The target was a DUF7660 family protein from Pseudomonadota, possibly a single domain of it. Its site combined the N-terminal loop with a nearby helical surface, and the binder was an antibody Fv.

Target sequence: MNKVNFEESIKHIESRDDFVGFVRALKNDLLLDPESWENPTLEEFLEALSSWTEDMDGYYKNNNLPMPTDIPWSRFAEILLASKYYE

Starting design: VH: QVQLQHSGGGLEQPGGSLRISCAASGFSRSGSLFSWVRQAPGKGLQWVSTINGGDVSTHYADSVRGRFTVSRDTSKNMVYLQMNSLRVEDTALYYCVKQTTDGDFWGQGTLVTVSS VL: DIQMTQSPATLSVSPGETVTLSCRASQSIFLLNAWYRHKAGQAPMILVSGGSNLASGAPARFSGSGYGTEFTLTITSLQSEDFAVYYCLQYYSDPDTFGQGTKVEVK

Folding the sequences together gives this model.
Amino acid sequence: MNKVNFEESIKHIESRDDFVGFVRALKNDLLLDPESWENPTLEEFLEALSSWTEDMDGYYKNNNLPMPTDIPWSRFAEILLASKYYE
Amino acid sequence: QVQLQHSGGGLEQPGGSLRISCAASGFSRSGSLFSWVRQAPGKGLQWVSTINGGDVSTHYADSVRGRFTVSRDTSKNMVYLQMNSLRVEDTALYYCVKQTTDGDFWGQGTLVTVSS
Amino acid sequence: DIQMTQSPATLSVSPGETVTLSCRASQSIFLLNAWYRHKAGQAPMILVSGGSNLASGAPARFSGSGYGTEFTLTITSLQSEDFAVYYCLQYYSDPDTFGQGTKVEVK
């Protein structure tokens, strides 16, 4: 069960089934390479999820991107991927 | 260097049991996902089972579920496949496979023959 | 179980040619596809995963493409070691399943 380029894969997410596939790949990444995760425990991951979601406005401002007004499956995937790394 | 060493294998009768094993060495990362893949004579590859790292999650192909049990001994870096209620169609070359962030690594395989 | 159907079953080609192998999934598997080369007498070798990611150690002449249900492997400038059987795999849903294989043989 092999490496996925997560940032690139988010561009393909359009459906619920795509999101399910993404989450399965993310789970396998934790199993294969826990050392690459800044937030490998459930407590750490949930803290990062809440903190990133609170702070994400800065990301859109800093990149001159419009503020999101919806949560498509791809946005949900972005938040989960950020939660792997965000401190 | 990364190595997967097979042991076990051989000839059994239908209804019999056999345990095959795989020793992993040379891996530098703590993640661990092991699979067994088999190839019957003249056939393609078939995924048989997977055992996930730190928990005890196991997964099986429908054709072996209830008859085969995958397990591991982390202190010895060993993965086992206990094959019970063997059938002629279980005759195959069995590979162990370790998934890592650097790629997947395959052993050379061990032959299991089930015949009367 | 998700079925993976490969085509063609056999391909007869000369060294140096470019070929494309196909794989169809019985339902969407997102990008969770891999390709393997299996030479007789050797363990299978992963070539591509995640739809298009070239595996570490795989030759650059291999490239993968696809999304959802349709996946391809392209081999440019076939080498002698490329005459082998190729398998696609899905790892979207348990159990993981291989296609039946495509044999690439010398003309």

All structures were modelled, and every effect on binding was predicted from those models rather than measured. Numbering is sequential along each chain. Binder residues carry VH or VL, and residues without a prefix belong to the target.

At the start, VL faced the N-terminal M1 to K3 and the helical surface from S9 to R24, while VH reached M1 and L31 to D33. Each round was compared with the baseline, the best design up to that point.

## Round 1

Together, VH S30Y, VH Q99F, VH T100L and VL Y92L were predicted to weaken binding. In CDR-H3, VH Q99F gave up a hydrogen bond to the M1 backbone, although VH L100 made another. In CDR-L3, VL Y92L lost hydrogen bonds to D17 and R24 and its contact with G21, leaving only packing against R24. Those losses may have mattered, but no mutation was tested alone.

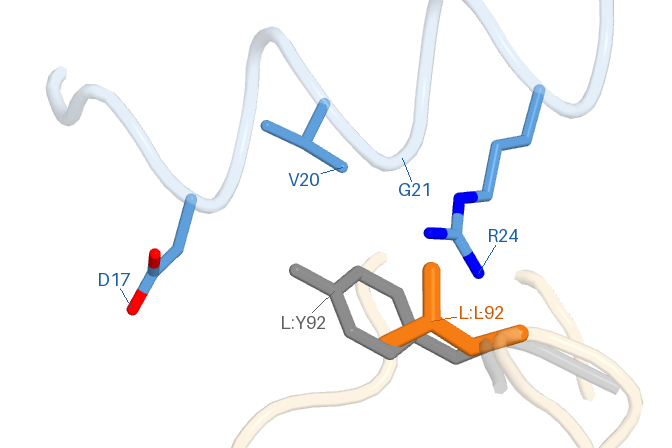
VL Y92L near D17, V20, G21 and R24, with the old side chain gray, the new one orange and target residues blue. These views use one predicted model apiece and draw its polar contacts as dashes; a bond that most other predictions lack is treated as absent in the text.

## Round 2

VH G31R, VL S28G, VL S49L and VL Y92F were predicted to leave binding about the same. VL F92 lacked the hydroxyl to bond with D17, but lay against D17, V20 and G21 and kept the backbone bond to R24. This suggested that the ring mattered more than the hydroxyl. Elsewhere, VH R31 met L31, and framework residue VL L49 traded a hydrogen bond to K3 for packing.

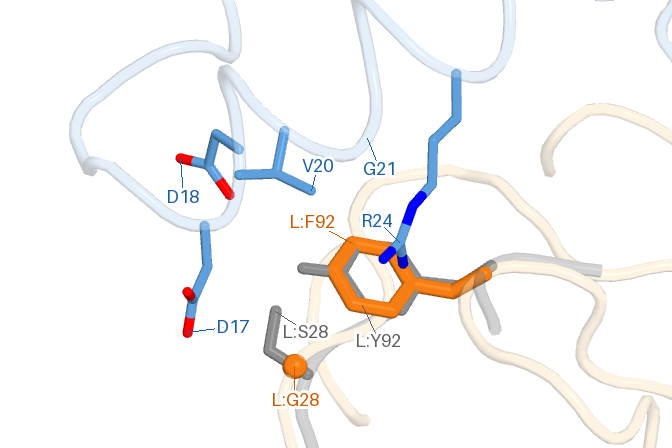
VL Y92F and VL S28G with D17, D18, V20, G21 and R24.

## Round 3

The pair VL F30N and VL D96W was predicted to impair binding severely, and no reliable complex emerged. In CDR-L1, VL F30 had nestled among S9, H12, I13, D18, G21 and F22, a patch that a small polar asparagine would probably fill poorly. The bulky tryptophan, replacing a residue that grazed M1, could also have contributed.

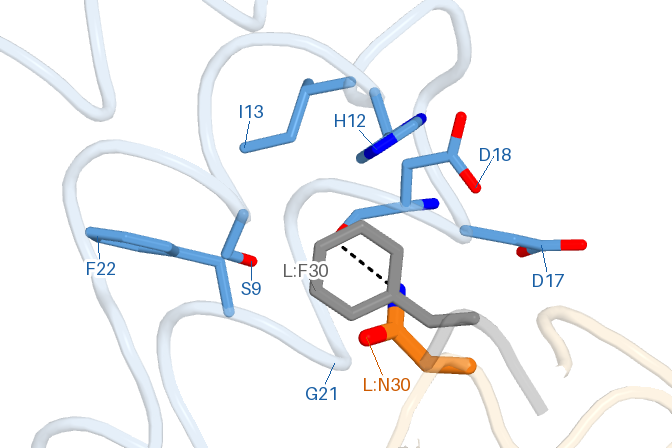
VL F30N beside S9, H12, I13, D17, D18, G21 and F22.

## Round 4

Combining VH L33K, VH T100V, VH D104R and VL Y91M was predicted to be very harmful. The model could not place the antibody with confidence, leaving the cause open. Charge had replaced the VH leucine resting on L32, the charge of VH D104 near N2 was reversed, and VL Y91 lost the ring that met M1.

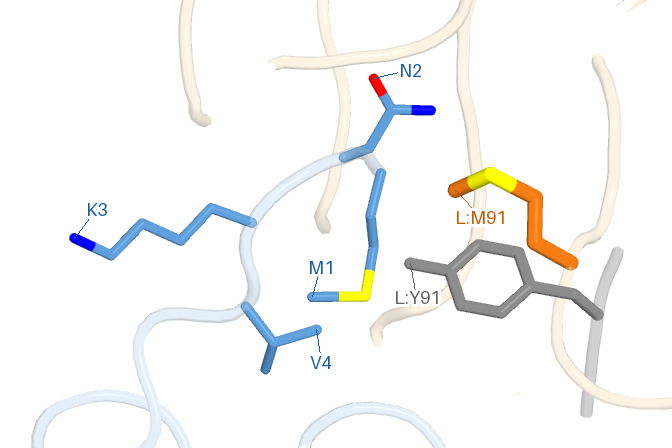
VL Y91M with target residues M1 to V4.

## Round 5

VH T100S with VL N53V was predicted to be harmless but brought no gain. The serine stayed at the margin of the interface. The valine in CDR-L2 settled against K3 and VL G50 gained a backbone bond to K3, while VL I46 lost touch with N2.

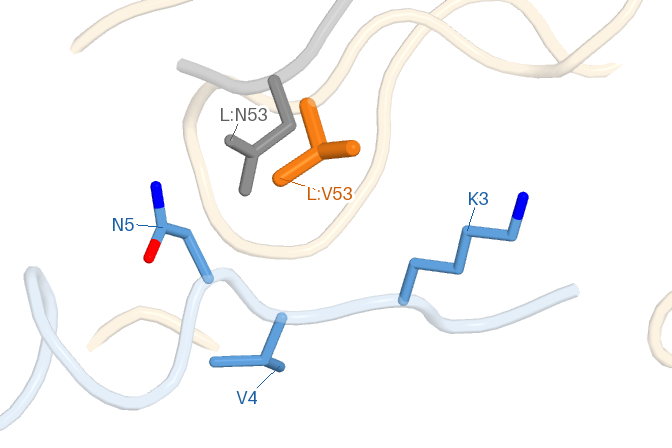
VL N53V next to K3, V4 and N5.

## Round 6

VH D104T and VL S93L were predicted to weaken binding sharply, with no dependable pose. The original residues had only brushed N2 and R24, respectively, so their contacts did not explain the drop.

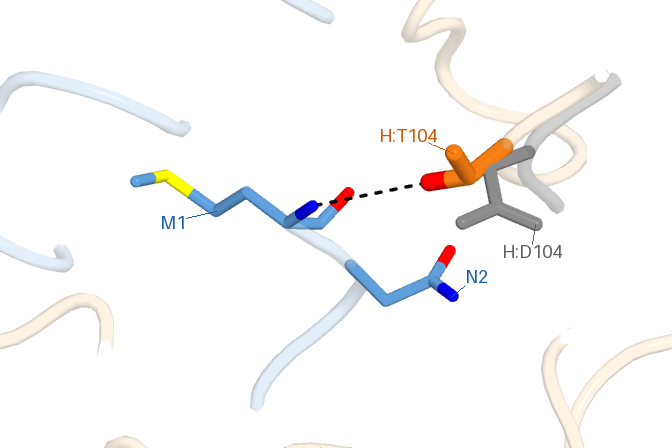
VH D104T near M1 and N2.

## Round 7

On its own, VH T101L was predicted to make little difference to binding. Leucine covered L32 and D33 just as threonine had, so the extra hydrophobic bulk apparently offered no advantage.

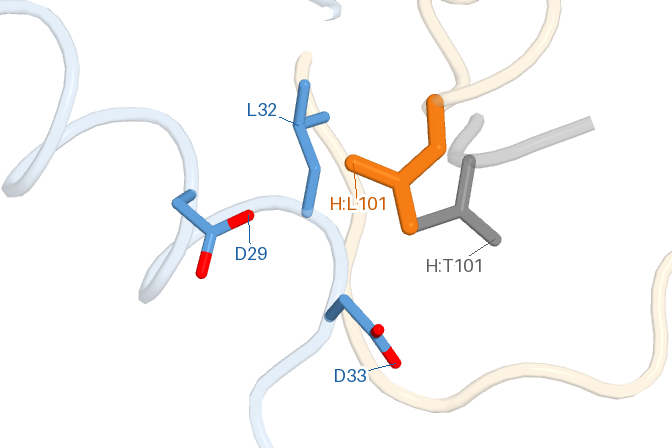
VH T101L alongside D29, L32 and D33.

## Round 8

The single mutation VH G53V was predicted to be harmless. This CDR-H2 position made no lasting contact with the target as either glycine or valine.

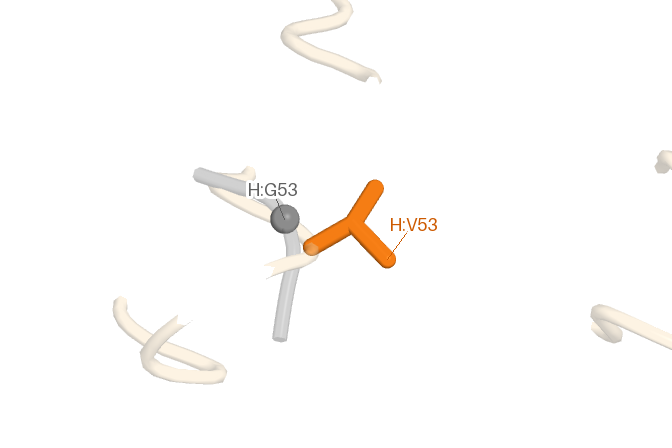
VH G53V, with no target residue close enough to draw.

## Round 9

VL F30S plus VL S49E was predicted to impair binding. Serine barely reached G21, abandoning the broad patch that phenylalanine had covered, which was the likely cost. VL E49 lay against K3 without forming a salt bridge and lost the hydrogen bond to its backbone.

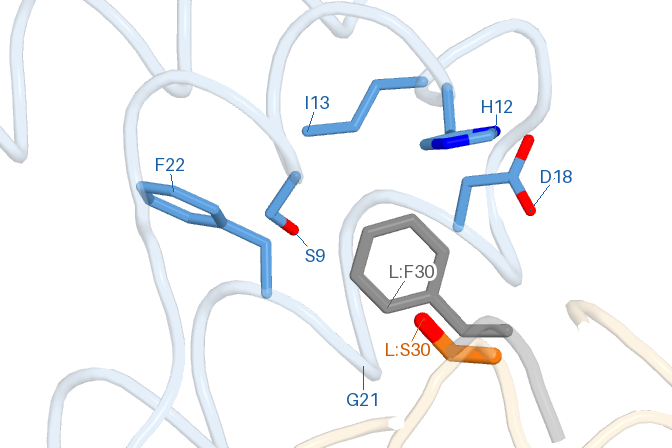
VL F30S facing S9, H12, I13, D18, G21 and F22.

## Round 10

Weaker binding was predicted for VH G31D with VL Y92L. The aspartate found no stable partner. As in round 1, VL L92 touched only R24, adding to the impression that a branched side chain could not replace a flat ring over G21.

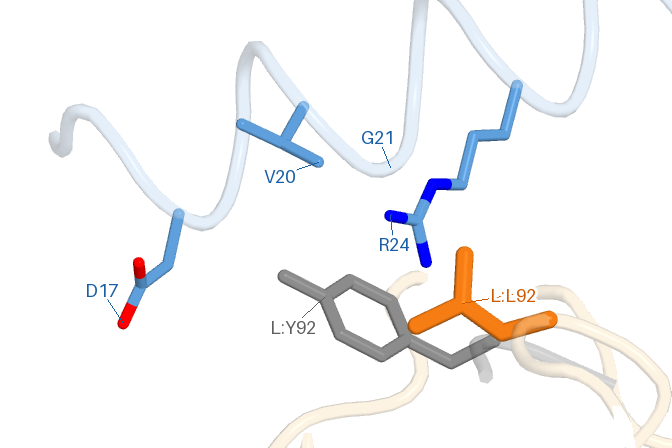
VL Y92L with D17, V20, G21 and R24.

## Round 11

VH D104L, VL L31V, VL Y91I and VL Y92R were jointly predicted to be harmful. The contacts offered little explanation. VL R92 preserved the tyrosine's hydrogen bonds, VH L104 and VL I91 both met M1, and VL D94 gained a salt bridge with R24. VL V31 kept H12 but lost S9.

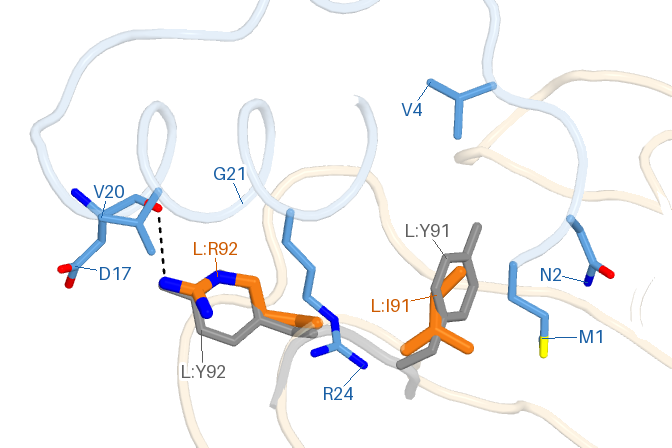
VL Y92R and VL Y91I among M1, N2, V4, D17, V20, G21 and R24.

## Round 12

VH D104K and VL S93P were predicted to impair binding heavily, and the pose was uncertain. Lysine put a positive charge near the target's N-terminus, and proline may have distorted CDR-L3. The same positions had changed in round 6, so their effects remained entangled.

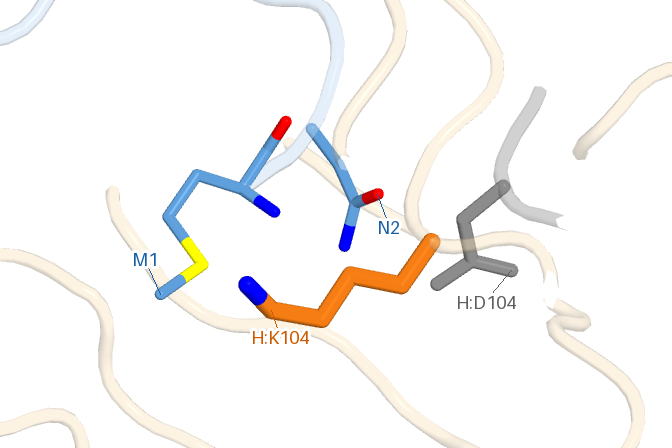
VH D104K laid onto the earlier design's pose, near M1 and N2.

## Round 13

A large loss of binding was predicted for VH D104E with VL L32N, which gave no trustworthy complex. Glutamate preserved the charge but lengthened the side chain, while asparagine put a polar group where VL L32 had covered G21. Either could have been responsible.

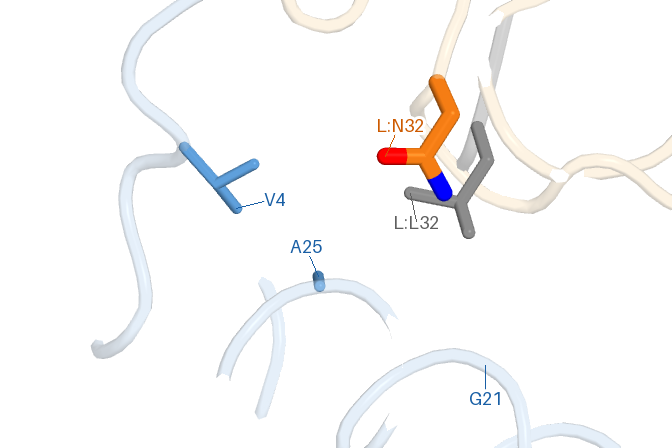
VL L32N near V4, G21 and A25.

## Round 14

VH N52L and VL F30S were predicted to weaken binding greatly, again without a convincing pose. Removing the VL F30 ring was the recurring suspect. The drop exceeded that of round 9, however, so replacing VH N52, which had rested on L31, may have added to it.

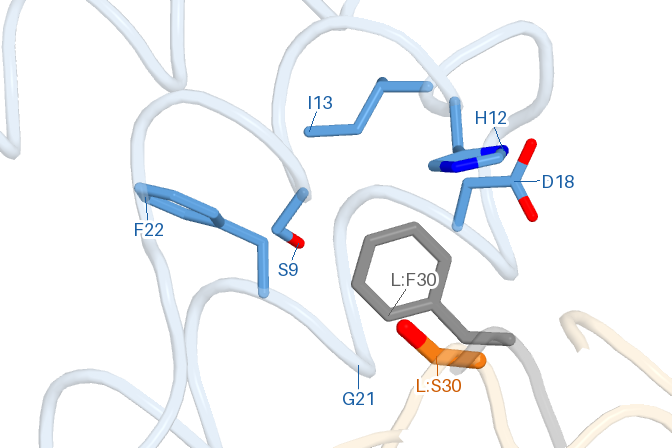
VL F30S with S9, H12, I13, D18, G21 and F22.

## Round 15

The set VH S30R, VH L33M, VL L32S and VL D96T was predicted to impair binding. VH M33 reached M1 and L31 as well as L32, but VL S32 no longer touched the target, and VL F30 slipped off H12 and I13. As in round 13, a polar replacement for VL L32 may have undermined packing on the helix.

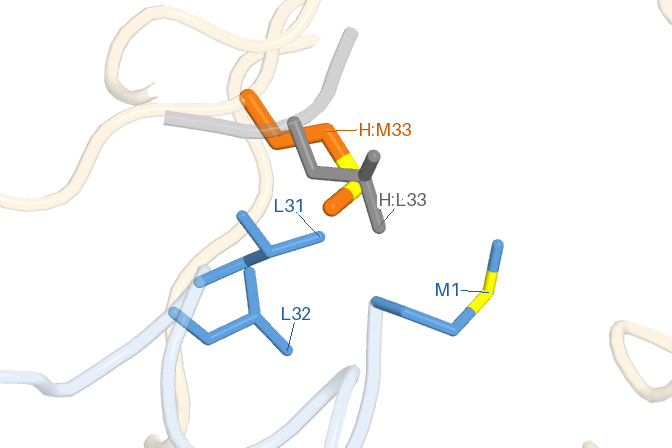
VH L33M with the target's M1, L31 and L32.

## Round 16

VH Q99H, VH T100S, VH T101A and VH G103I, all in CDR-H3, were predicted to improve binding and became the new baseline. The new side chains made few contacts. VH H99 lost the hydrogen bond to M1, VH A101 retained only D33, and VH S100 and VH I103 grazed the N-terminus. However, the unchanged VH D104 now packed against M1 and bonded to its backbone, and VL I46 shifted from N2 to M1. The reshaped loop may have seated M1 better, though no single mutation could be credited.

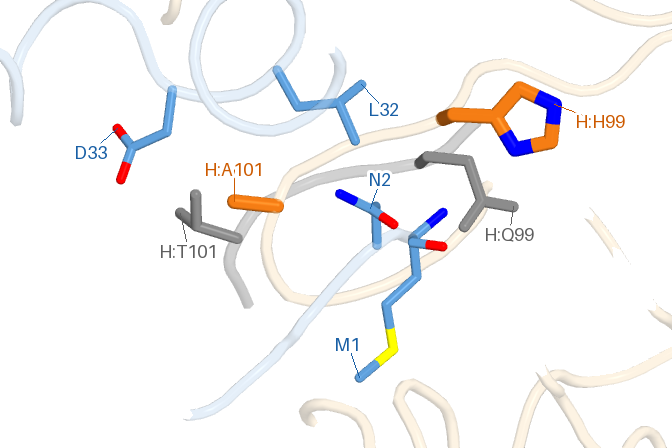
VH T101A and VH Q99H with M1, N2, L32 and D33.

## Round 17

VL L31V alone was predicted to strengthen binding and was carried forward. Leucine had touched S9, whereas the shorter valine met the nonpolar V4. VL F30 regained H12 and VL N53 also reached V4, suggesting a closer fit. This mutation had been part of the unfavorable round 11, where the other changes or the older CDR-H3 may have hidden its benefit.

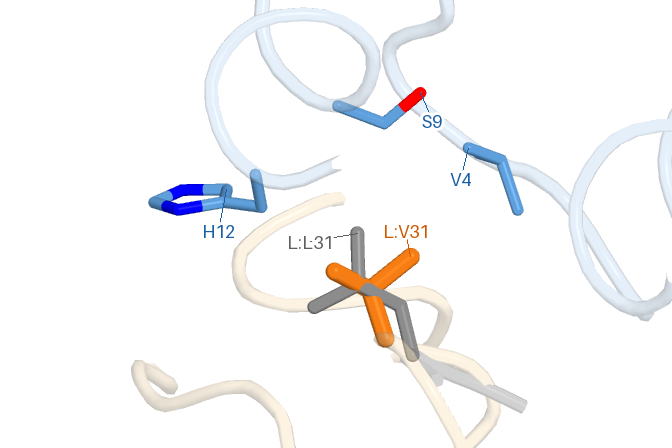
VL L31V beside V4, S9 and H12.

## Round 18

VL N53V with VL D94N was predicted to be helpful, and both were kept. The valine gave up a hydrogen bond to the K3 backbone but spread its packing from K3 and V4 to M1 and N5. Position 94 of VL had no steady contact before or after, so the valine was the likelier contributor, though removing a charge might also have helped. VL N53V had brought no gain in round 5, so any benefit may have depended on the intervening mutations.

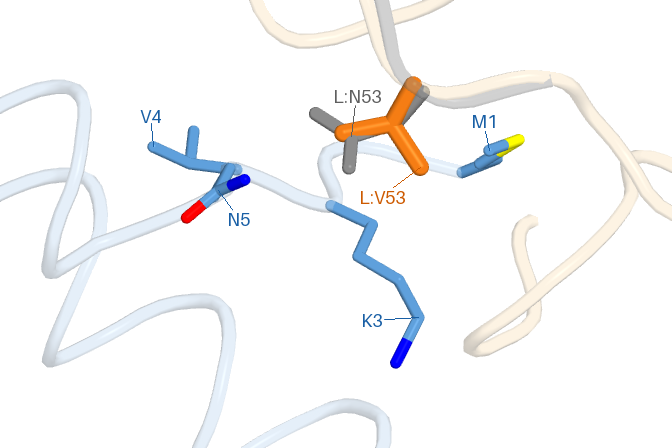
VL N53V against M1, K3, V4 and N5.

## The final design

The best design came from round 18 and was predicted to bind far better than the start, with a confidently modelled interface. It carried Q99H, T100S, T101A and G103I in VH, and L31V, N53V and D94N in VL.

Final design: VH: QVQLQHSGGGLEQPGGSLRISCAASGFSRSGSLFSWVRQAPGKGLQWVSTINGGDVSTHYADSVRGRFTVSRDTSKNMVYLQMNSLRVEDTALYYCVKHSADIDFWGQGTLVTVSS VL: DIQMTQSPATLSVSPGETVTLSCRASQSIFVLNAWYRHKAGQAPMILVSGGSVLASGAPARFSGSGYGTEFTLTITSLQSEDFAVYYCLQYYSNPDTFGQGTKVEVK

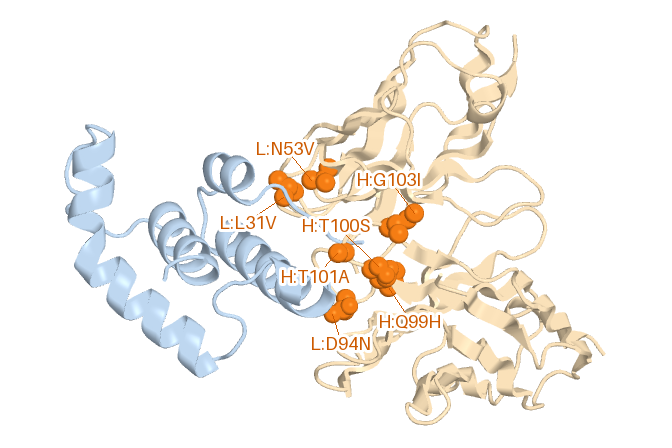
The final complex, with the target pale blue, the binder pale orange and side chains that differ from the start as orange spheres.

On the helical surface, the predictions favored large nonpolar or aromatic side chains: VL F30 across the patch from S9 to F22, with VL L32 and a ring at VL position 92 over G21. At the N-terminus, they favored compact valines at VL positions 31 and 53 around V4, along with hydrogen bonds to the exposed backbone from VH S100, VH D104, VL S49, VL G50 and VL Y91. VH D102 added a salt bridge with K3, while VH L33, VH N52 and VH A101 covered L31 and D33.

The predictions argued against small polar residues at VL positions 30 and 32, leucine at VL position 92, and replacing VH D104, for which even glutamate was unfavorable. All of these were tested only alongside other mutations, so they remained patterns rather than isolated effects.